# Side-chain swaps in a minibinder against an archaeal M48 family metallopeptidase

Target, an M48 family metallopeptidase: MSPELKVGPDHHYHLEFRKVKEPAVEFEPGQMTIILPKGDNPDEVVRVHSEWISHIHANVQAALRAASTRKMSGRTQPEFRNLVWKLAEECAKELGVEFYKIHFKKTADKWASCGTDGNLNFNTLMRNLPEHLIQYVVYHEIAHRKEMNHGKVFQRIMKDKFPQKRQIDMELYVYWMIVNRVS

Starting binder: MDLFELLERDSTFVEKKDFGISIRFTFKPLDKLAEYLIEKKGYSKEEAIKEVIYEEFVLLNEKRYDQ

This is the structural model for those sequences.
Amino acid sequence: MSPELKVGPDHHYHLEFRKVKEPAVEFEPGQMTIILPKGDNPDEVVRVHSEWISHIHANVQAALRAASTRKMSGRTQPEFRNLVWKLAEECAKELGVEFYKIHFKKTADKWASCGTDGNLNFNTLMRNLPEHLIQYVVYHEIAHRKEMNHGKVFQRIMKDKFPQKRQIDMELYVYWMIVNRVS
Amino acid sequence: MDLFELLERDSTFVEKKDFGISIRFTFKPLDKLAEYLIEKKGYSKEEAIKEVIYEEFVLLNEKRYDQ
């Protein structure tokens, strides 16, 4: 059980002592936790890192407020799967690559993944994303058929197709919060 | 996983969540990135903090795919 602390008006977070070397801040939906090494003084840690805590908290709260106002697409799972297949084949043709198989399952930690064997995995939570975000995630995975890491070559491939990659990445962050809340 | 340094941490902690992933930022690496922006790019402290938070969210979002 973590004590709850207040940092100014309407700011709430929990404190937890853990077996860690350095203090950290952790988020889960609807909750912010300050993690402390055992023996650390909570008031001192919060004071020393107050600017980080305040700015990170503000960003998380802004994302949650945006999530509360966003409208989700009403796509069925078959409609989602058909869309992903269509986009994957289009992306693969454009990039001159092949993939072996597409799998769909709900996962807690990733939008998608691509194995070196050409097996693509897409999170069923993507079902309700706007289509342009589904396209981005699919292209991202197909691009791994050309480059398996997120290095300079991969980033070039993505930026060539999506000049507003930075904006799209921020949109995906917001929608991750939204889809995990709804599910 | 970490949008978010969670991908670099023990994923067992992530599996404790009902609806998503926990996201963890250790303060020391954030300080080092902010120092870089202040010293090498001429940012003010507040500008550096905001930029580091933004870049960490962007970079960590990319880690929601294969590593």
């Amino acid at each position: 059980m973590s004590p709850e602390l207040k940092v100014g008006p309407d700011h709430h977070y929990h404190l937890e002592f853990r077996k860690v070397k350095e203090p950290a801040v952790e988020f889960e939906p609807g909750q912010m936790t300050i993690i402390l090494p055992k023996g650390d003084n909570p008031d001192e840690v919060v004071r020393v890192h107050s600017e980080w805590i305040s700015h990170i908290h503000a960003n998380v709260q802004a994302a949650l407020r945006a999530a509360s106002t966003r409208k989700m697409s009403g796509r069925t799972q078959p409609e989602f799967r058909n869309l992903v297949w269509k986009l994957a084949e289009e992306c693969a043709k454009e990039l001159g690559v092949e993939f072996y198989k597409i799998h769909f399952k709900k996962t807690a930690d990733k939008w998608a993944s691509c194995g070196t064997d050409g097996n693509l995995n897409f999170n069923t939570l993507m079902r309700n994303l706007p289509e342009h975000l589904i396209q981005y995630v699919v292209y991202h995975e197909i691009a791994h058929r050309k480059e398996m890491n997120h290095g300079k070559v991969f980033q070039r491939i993505m930026k060539d197709k999506f000049p507003q990659k930075r904006q799209i990445d921020m949109e995906l962050y917001v929608y991750w919060m939204i889809v995990n809340r709804v599910s | 996983m970490d949008l978010f340094e969670l991908l670099e941490r023990d994923s067992t902690f992530v599996e404790k969540k009902d609806f998503g992933i926990s996201i963890r930022f250790t303060f020391k690496p954030l300080d080092k990135l902010a120092e870089y922006l202040i010293e090498k790019k001429g940012y003010s402290k507040e500008e550096a903090i905001k930029e580091v938070i933004y870049e960490e969210f962007v970079l960590l979002n990319e880690k929601r795919y294969d590593q």

Every structure and outcome here is computed rather than measured.

## Ala34Phe/Lys50Asn/Arg64Ala

Binder Ala34 rests on target Trp52, Lys50 on target His55, and Arg64 on target Trp111 and Trp176. The predicted verdict is a greatly impaired binder. No reliable pose emerges, so no swap can be singled out.

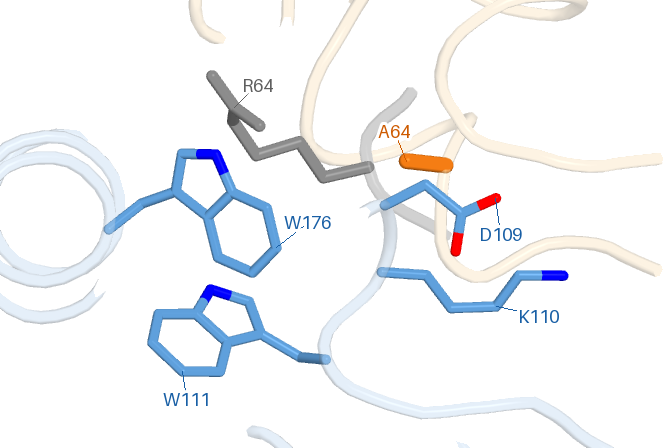
Arg64Ala, with the old side chain gray, the new one orange, and target residues, including Trp111 and Trp176, blue. The close-ups each come from a single predicted structure, whose polar contacts are dashed; the text counts only contacts that most of the models share.

## Phe13Met/Ile23Asn/Lys28Phe

Binder Phe13 has no steady contact, Ile23 pairs backbones with target Phe27 and packs against it, and Lys28 meets target Glu22. All told, this mutant is predicted to bind far more weakly. Asn23 keeps the pairing but shifts its packing to target Tyr173, while Phe28 only grazes Glu22. A polar amide may suit this aromatic patch poorly.

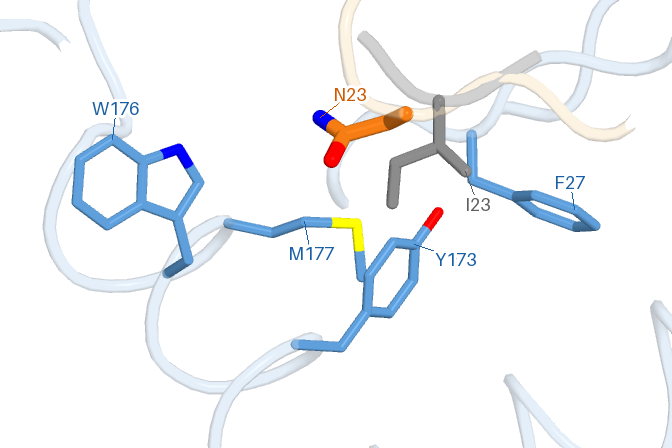
Ile23Asn near target Phe27, Tyr173 and Trp176.

## Gly20Ser/Leu30Phe/Ile49Pro

Binder Gly20 brushes target Asn180, Leu30 lies on target Trp52, and Ile49 covers target Glu51, Trp52 and His55. The modelled effect on binding is a large reduction. The complex is too uncertain to interpret, though proline could disrupt the binder's third helix.

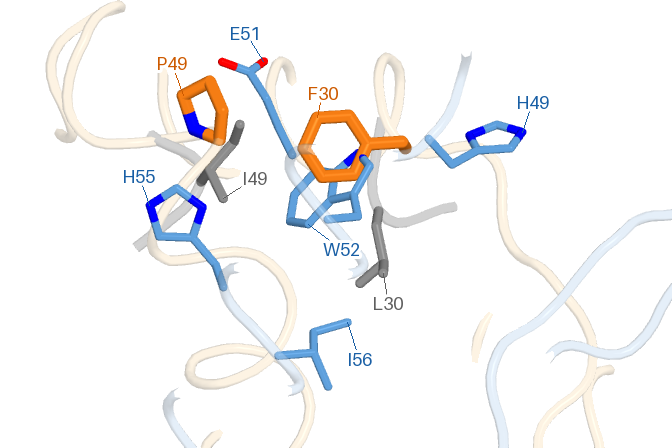
Leu30Phe/Ile49Pro, overlaid on the earlier pose, near target Trp52 and His55.

## Ile49Phe/Ile53Tyr

Both binder isoleucines touch target Trp52 and His55, with Ile53 also reaching Ile56 and Asn59. The pair is predicted to be strongly unfavorable. No dependable pose results, perhaps because the rings are too bulky against this target helix.

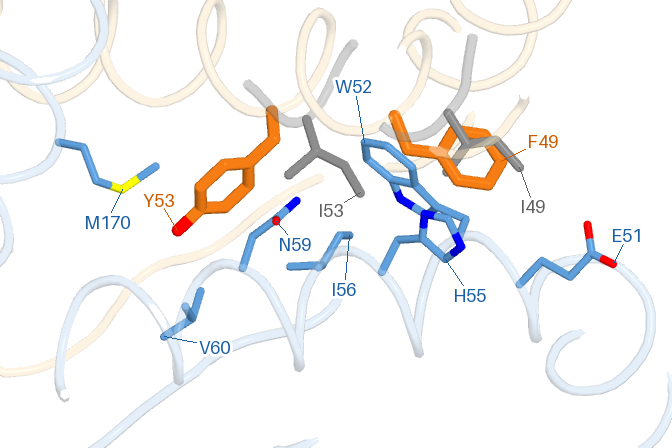
Ile49Phe/Ile53Tyr near target Trp52, His55, Ile56 and Asn59.

## Thr26Ser/Phe57Gln/Leu60Ile

Binder Thr26 touches target Glu22, Phe57 lies against target Tyr173, and Leu60 has no lasting partner. The computed verdict is a greatly improved binder, and it becomes the template for further swaps. Ser26 and Gln57 keep the old partners, while Ile60 engages target Phe27 and Tyr173. Binder Lys16 also gains a salt bridge to target Glu26. The added hydrophobic packing plausibly helps, though the swaps share the credit.

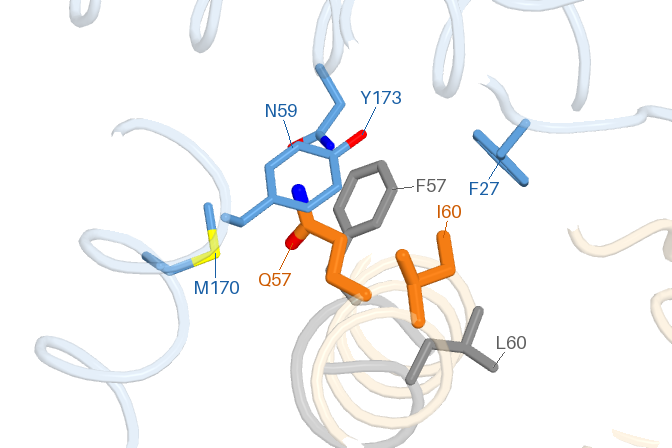
Phe57Gln/Leu60Ile near target Phe27 and Tyr173.

## Ser22Ala/Lys28His/Glu51Asp

Binder Ser22 hydrogen-bonds to target Glu26, Lys28 grazes target Glu22, and Glu51 forms a salt bridge with target Arg166. Overall, predicted binding is much weaker. The shorter aspartate might not reach Arg166, but without a trustworthy pose this is conjecture.

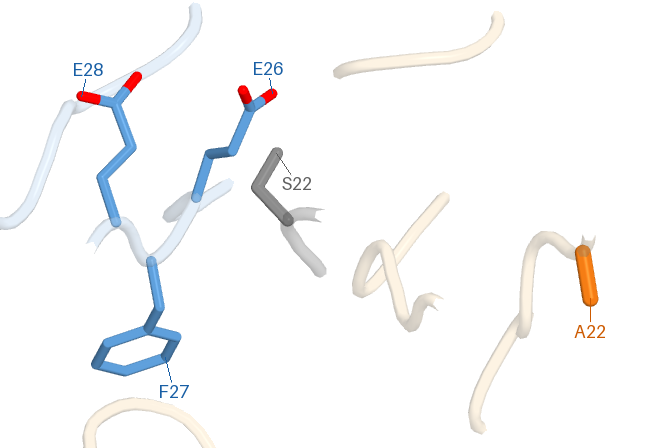
Ser22Ala, overlaid on the earlier pose, near target Glu26 and Glu28.

## Lys45Asn/Gln67Tyr

Binder Lys45 forms a salt bridge with target Glu51, and Gln67 skims target Lys110. Against the template, the expected effect is a steep drop in binding. The placement becomes uncertain, and losing the charge opposite Glu51 is one possible cause.

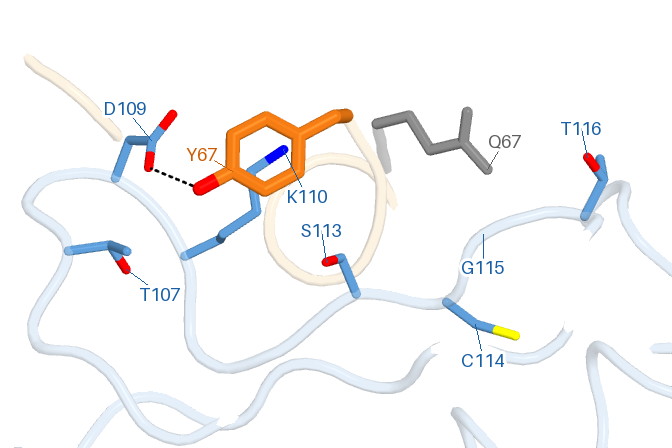
Gln67Tyr near target Asp109, Lys110 and Ser113.

## Phe27Thr/Lys50Met/Asn61Ala

Binder Phe27 nestles among target Pro23, Ala24, Val25, Ile34, His49, Trp52 and Ile53. Binder Lys50 touches target His55, and Asn61 hydrogen-bonds to the backbone of target Asp169. These swaps are modelled as unfavorable. The pose shifts, with Thr27 touching only His49, Met50 staying on His55 and Ala61 meeting target Tyr173. Threonine is probably too small for the largely hydrophobic pocket.

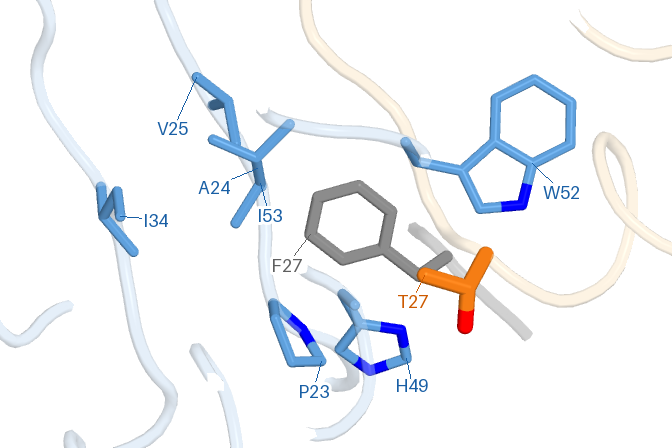
Phe27Thr near target Val25, Ile34, His49 and Trp52.

## Tyr54Phe/Ile60Met/Lys63His

Binder Tyr54 lies on target Arg166 and hydrogen-bonds to Asp169, Ile60 contacts target Phe27 and Tyr173, and Lys63 makes a backbone hydrogen bond to target Lys110. The prediction is an impaired binder. Met60 extends to target Glu28 and Pro29, but Phe54 and His63 lose their hydrogen bonds, as do binder Asn61 and Glu62 with target Asp169 and His140. Broader packing apparently cannot offset these losses.

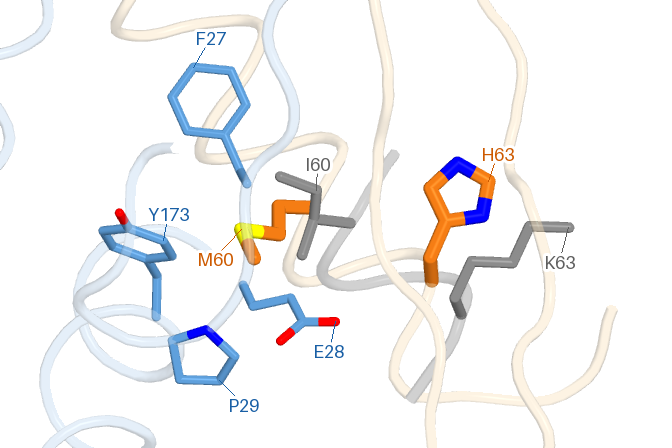
Ile60Met/Lys63His with target Phe27, Glu28, Pro29 and Tyr173.

## Ser26Tyr/Ile53Thr/Asp66Tyr

Binder Ser26 touches target Glu22, Ile53 sits on the target's Trp52 helix, and Asp66 makes a backbone hydrogen bond to target Lys110. Taken together, the swaps are predicted to weaken binding greatly. No convincing pose remains. Since Ile53Tyr also accompanies a large loss, this site may need isoleucine's size and nonpolar character.

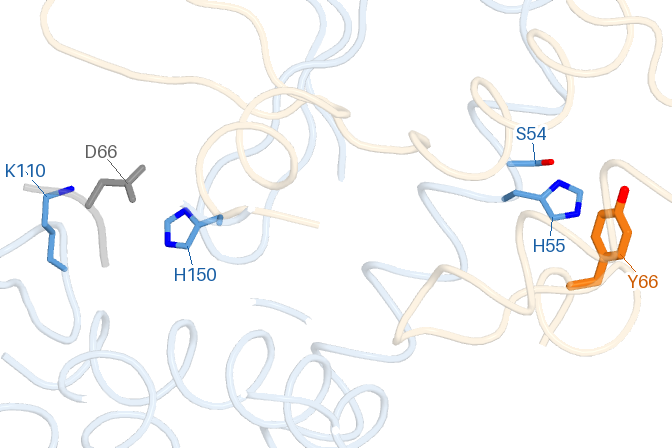
Asp66Tyr, overlaid on the earlier pose, with target Lys110 and His150.

## Lys16Glu/Arg24Gln/Glu62Asp

Binder Lys16 forms salt bridges with target Glu26 and Glu28, Arg24 with that same Glu26, and Glu62 hydrogen-bonds to target His140 and His150. The computed effect is a large reduction in binding. All these bonds vanish: Glu16 lies near the like-charged target Asp109, Gln24 touches target Ile35, and Asp62 merely rests on His150. Removing positive charge beside an acidic strand probably contributes.

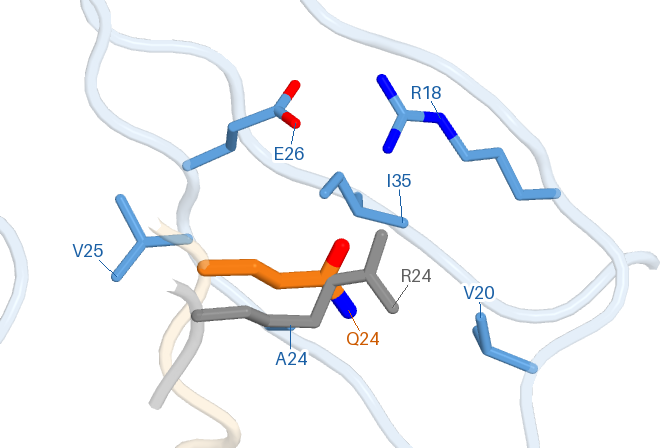
Arg24Gln near target Arg18, Glu26 and Ile35.

## Arg24Pro/Glu56Met

Binder Arg24 pairs with target Glu26 but lies near the like-charged target Arg18, and Glu56 touches target Phe27. The swaps have essentially no predicted effect, so the template stays. Pro24 makes only faint contact, Met56 remains on Phe27, and binder Lys16 loses its bridge to Glu26. Relief from repulsion or better packing by methionine may balance the lost bonds.

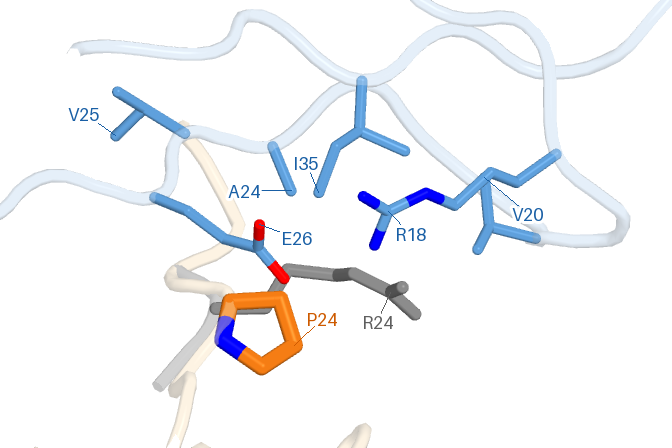
Arg24Pro near target Arg18, Val25 and Glu26.

## Lys16Arg/Asp31Trp

Binder Lys16 bridges target Glu26 and Glu28, and Asp31 hydrogen-bonds to target Trp52. The modelled verdict is a badly impaired binder. Arg16 keeps only Glu28, while Trp31 contacts Trp52 and hydrogen-bonds to target His49. Binder Phe19 also leaves target Glu28 and Pro29. These changes do not clearly explain so large a loss.

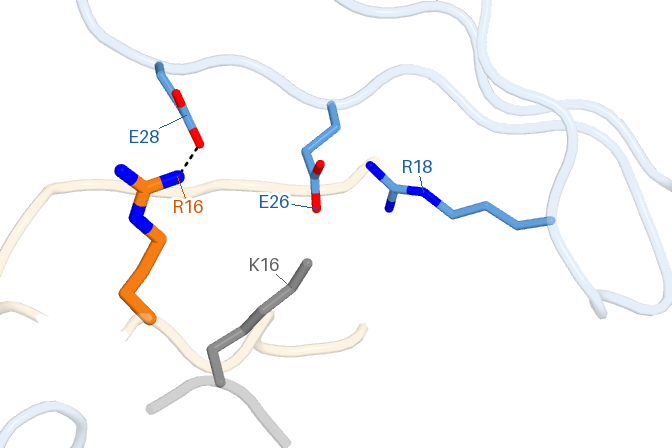
Lys16Arg near target Arg18, Glu26 and Glu28.

## Phe25Ile/Glu56Met/Tyr65Leu

Binder Phe25 pairs backbones with target Val25 and, like Glu56, touches target Phe27. Binder Tyr65 lies against target Trp111, Val137 and His140. On balance, this mutant is predicted to bind more strongly, and it becomes the template. Ile25 keeps the pairing, and Met56 and Leu65 keep their partners. Binder Ile23 and Gln57 now pack against Phe27, so the smaller Ile25 may let its neighbors fit better.

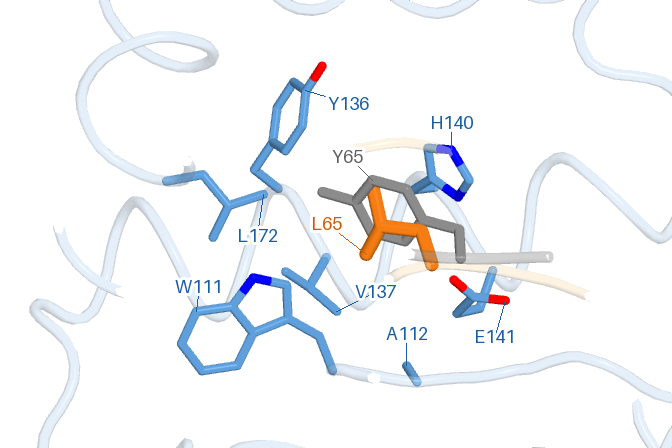
Tyr65Leu near target Trp111, Val137 and His140.

## Ser22Ala/Arg64Leu

Binder Ser22 now rests on target Glu28, while Arg64 pairs backbones with target Trp111 and Ala112 and leans on Trp176. The expected effect on binding is an improvement, making this the new template. Ala22 stays on Glu28, Leu64 retains Trp111 and Trp176, and binder Ile60 gains target Pro29. Leucine may cover the tryptophan without a charge, using bulk that alanine lacks. Ser22Ala's earlier showing likely reflects its companion swaps or the different template.

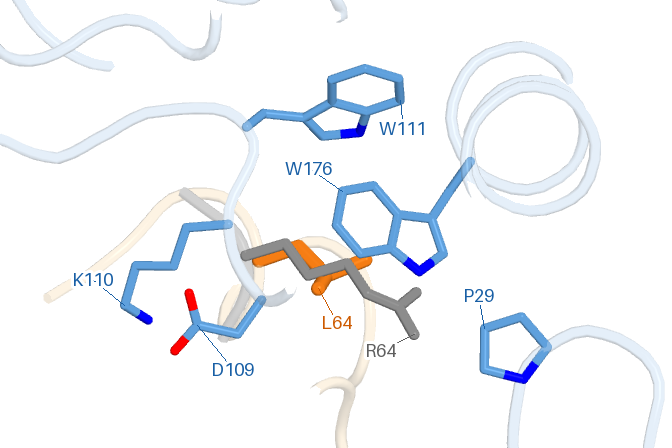
Arg64Leu near target Trp111 and Trp176.

## Phe19Asn/Leu30Met/Ile49Trp

Binder Phe19 touches target Asn180, Leu30 target Trp52, and Ile49 target Glu51, Trp52 and His55. The combination is predicted to be highly unfavorable. Each new residue keeps those partners, Asn19 through a backbone hydrogen bond, but binder Lys45 and Lys50 lose their packing on Glu51 and His55. Tryptophan may push its neighbors away, another hint that position 49 needs isoleucine's shape.

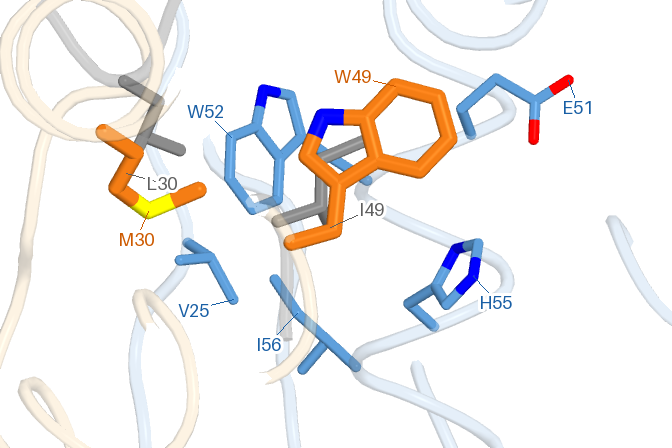
Leu30Met/Ile49Trp near target Glu51, Trp52 and His55.

## Tyr54Phe/Glu55Thr

Binder Tyr54 contacts target Arg166 and hydrogen-bonds to Asp169, while Glu55 has no steady partner. The computed verdict is a roughly equivalent binder, and the template is kept. Phe54 trades Asp169 for packing on target Met170, and Thr55 stays unengaged. The hydroxyl seems dispensable.

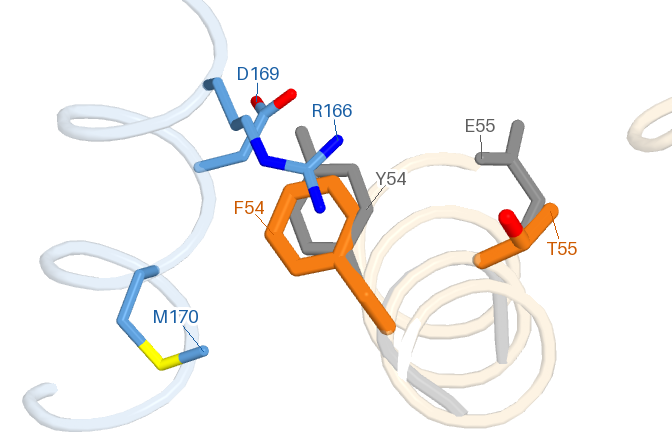
Tyr54Phe/Glu55Thr near target Arg166, Asp169 and Met170.

## Ile23Val/Tyr54Phe

Binder Ile23 packs and pairs backbones with target Phe27, and Tyr54 contacts target Arg166 and Asp169. In sum, this mutant is predicted to bind about as well as the template, which stands. Val23 keeps only the pairing, and Phe54 again meets Arg166 and target Met170. A slightly smaller hydrophobic residue appears tolerable at 23.

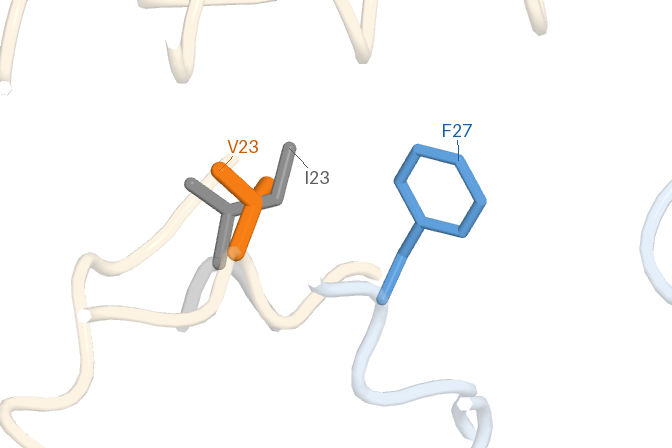
Ile23Val beside target Phe27.

## The resulting design

The best design carries Ser22Ala/Phe25Ile/Thr26Ser/Glu56Met/Phe57Gln/Leu60Ile/Arg64Leu/Tyr65Leu. It has a confidently modelled interface and is predicted to bind far better than the start.

Final binder: MDLFELLERDSTFVEKKDFGIAIRISFKPLDKLAEYLIEKKGYSKEEAIKEVIYEMQVLINEKLLDQ

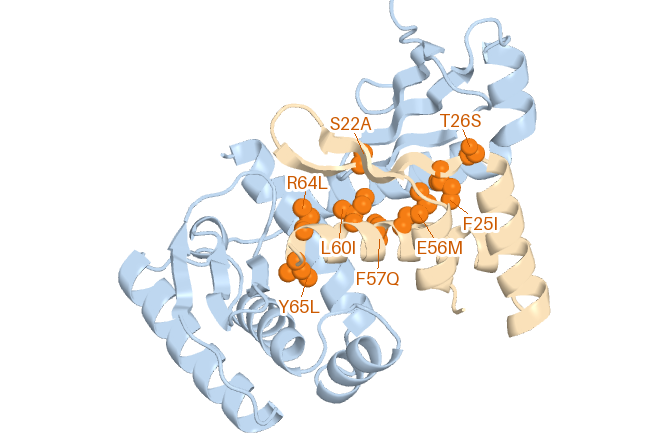
The final complex, with the target pale blue, the binder pale orange and changed side chains as orange spheres.

## What this target wants

The predictions favor a binder strand whose residues 23 and 25 pair with the target's Val25–Phe27 backbone, followed by phenylalanine at binder position 27 to fill the pocket beside target Trp52. Binder isoleucines at 49 and 53 suit that tryptophan's helix. Medium-sized hydrophobic residues are favored at binder positions 56 and 60 against target Phe27, at 64 against target Trp176, and at 65 against target Trp111 and Val137.

Around this core, the best models keep binder Lys16 and Lys45 opposite target glutamates, Asp31 at target Trp52, Glu51 at target Arg166, and Glu62 at target His140 and His150. Binder positions 24 and 54 look more forgiving.

The predictions argue against aromatics or proline at binder position 49, tyrosine or threonine at 53, a small residue at 27, asparagine at 23 and an acid at 16. Because the swaps come in groups, each of these preferences remains an inference.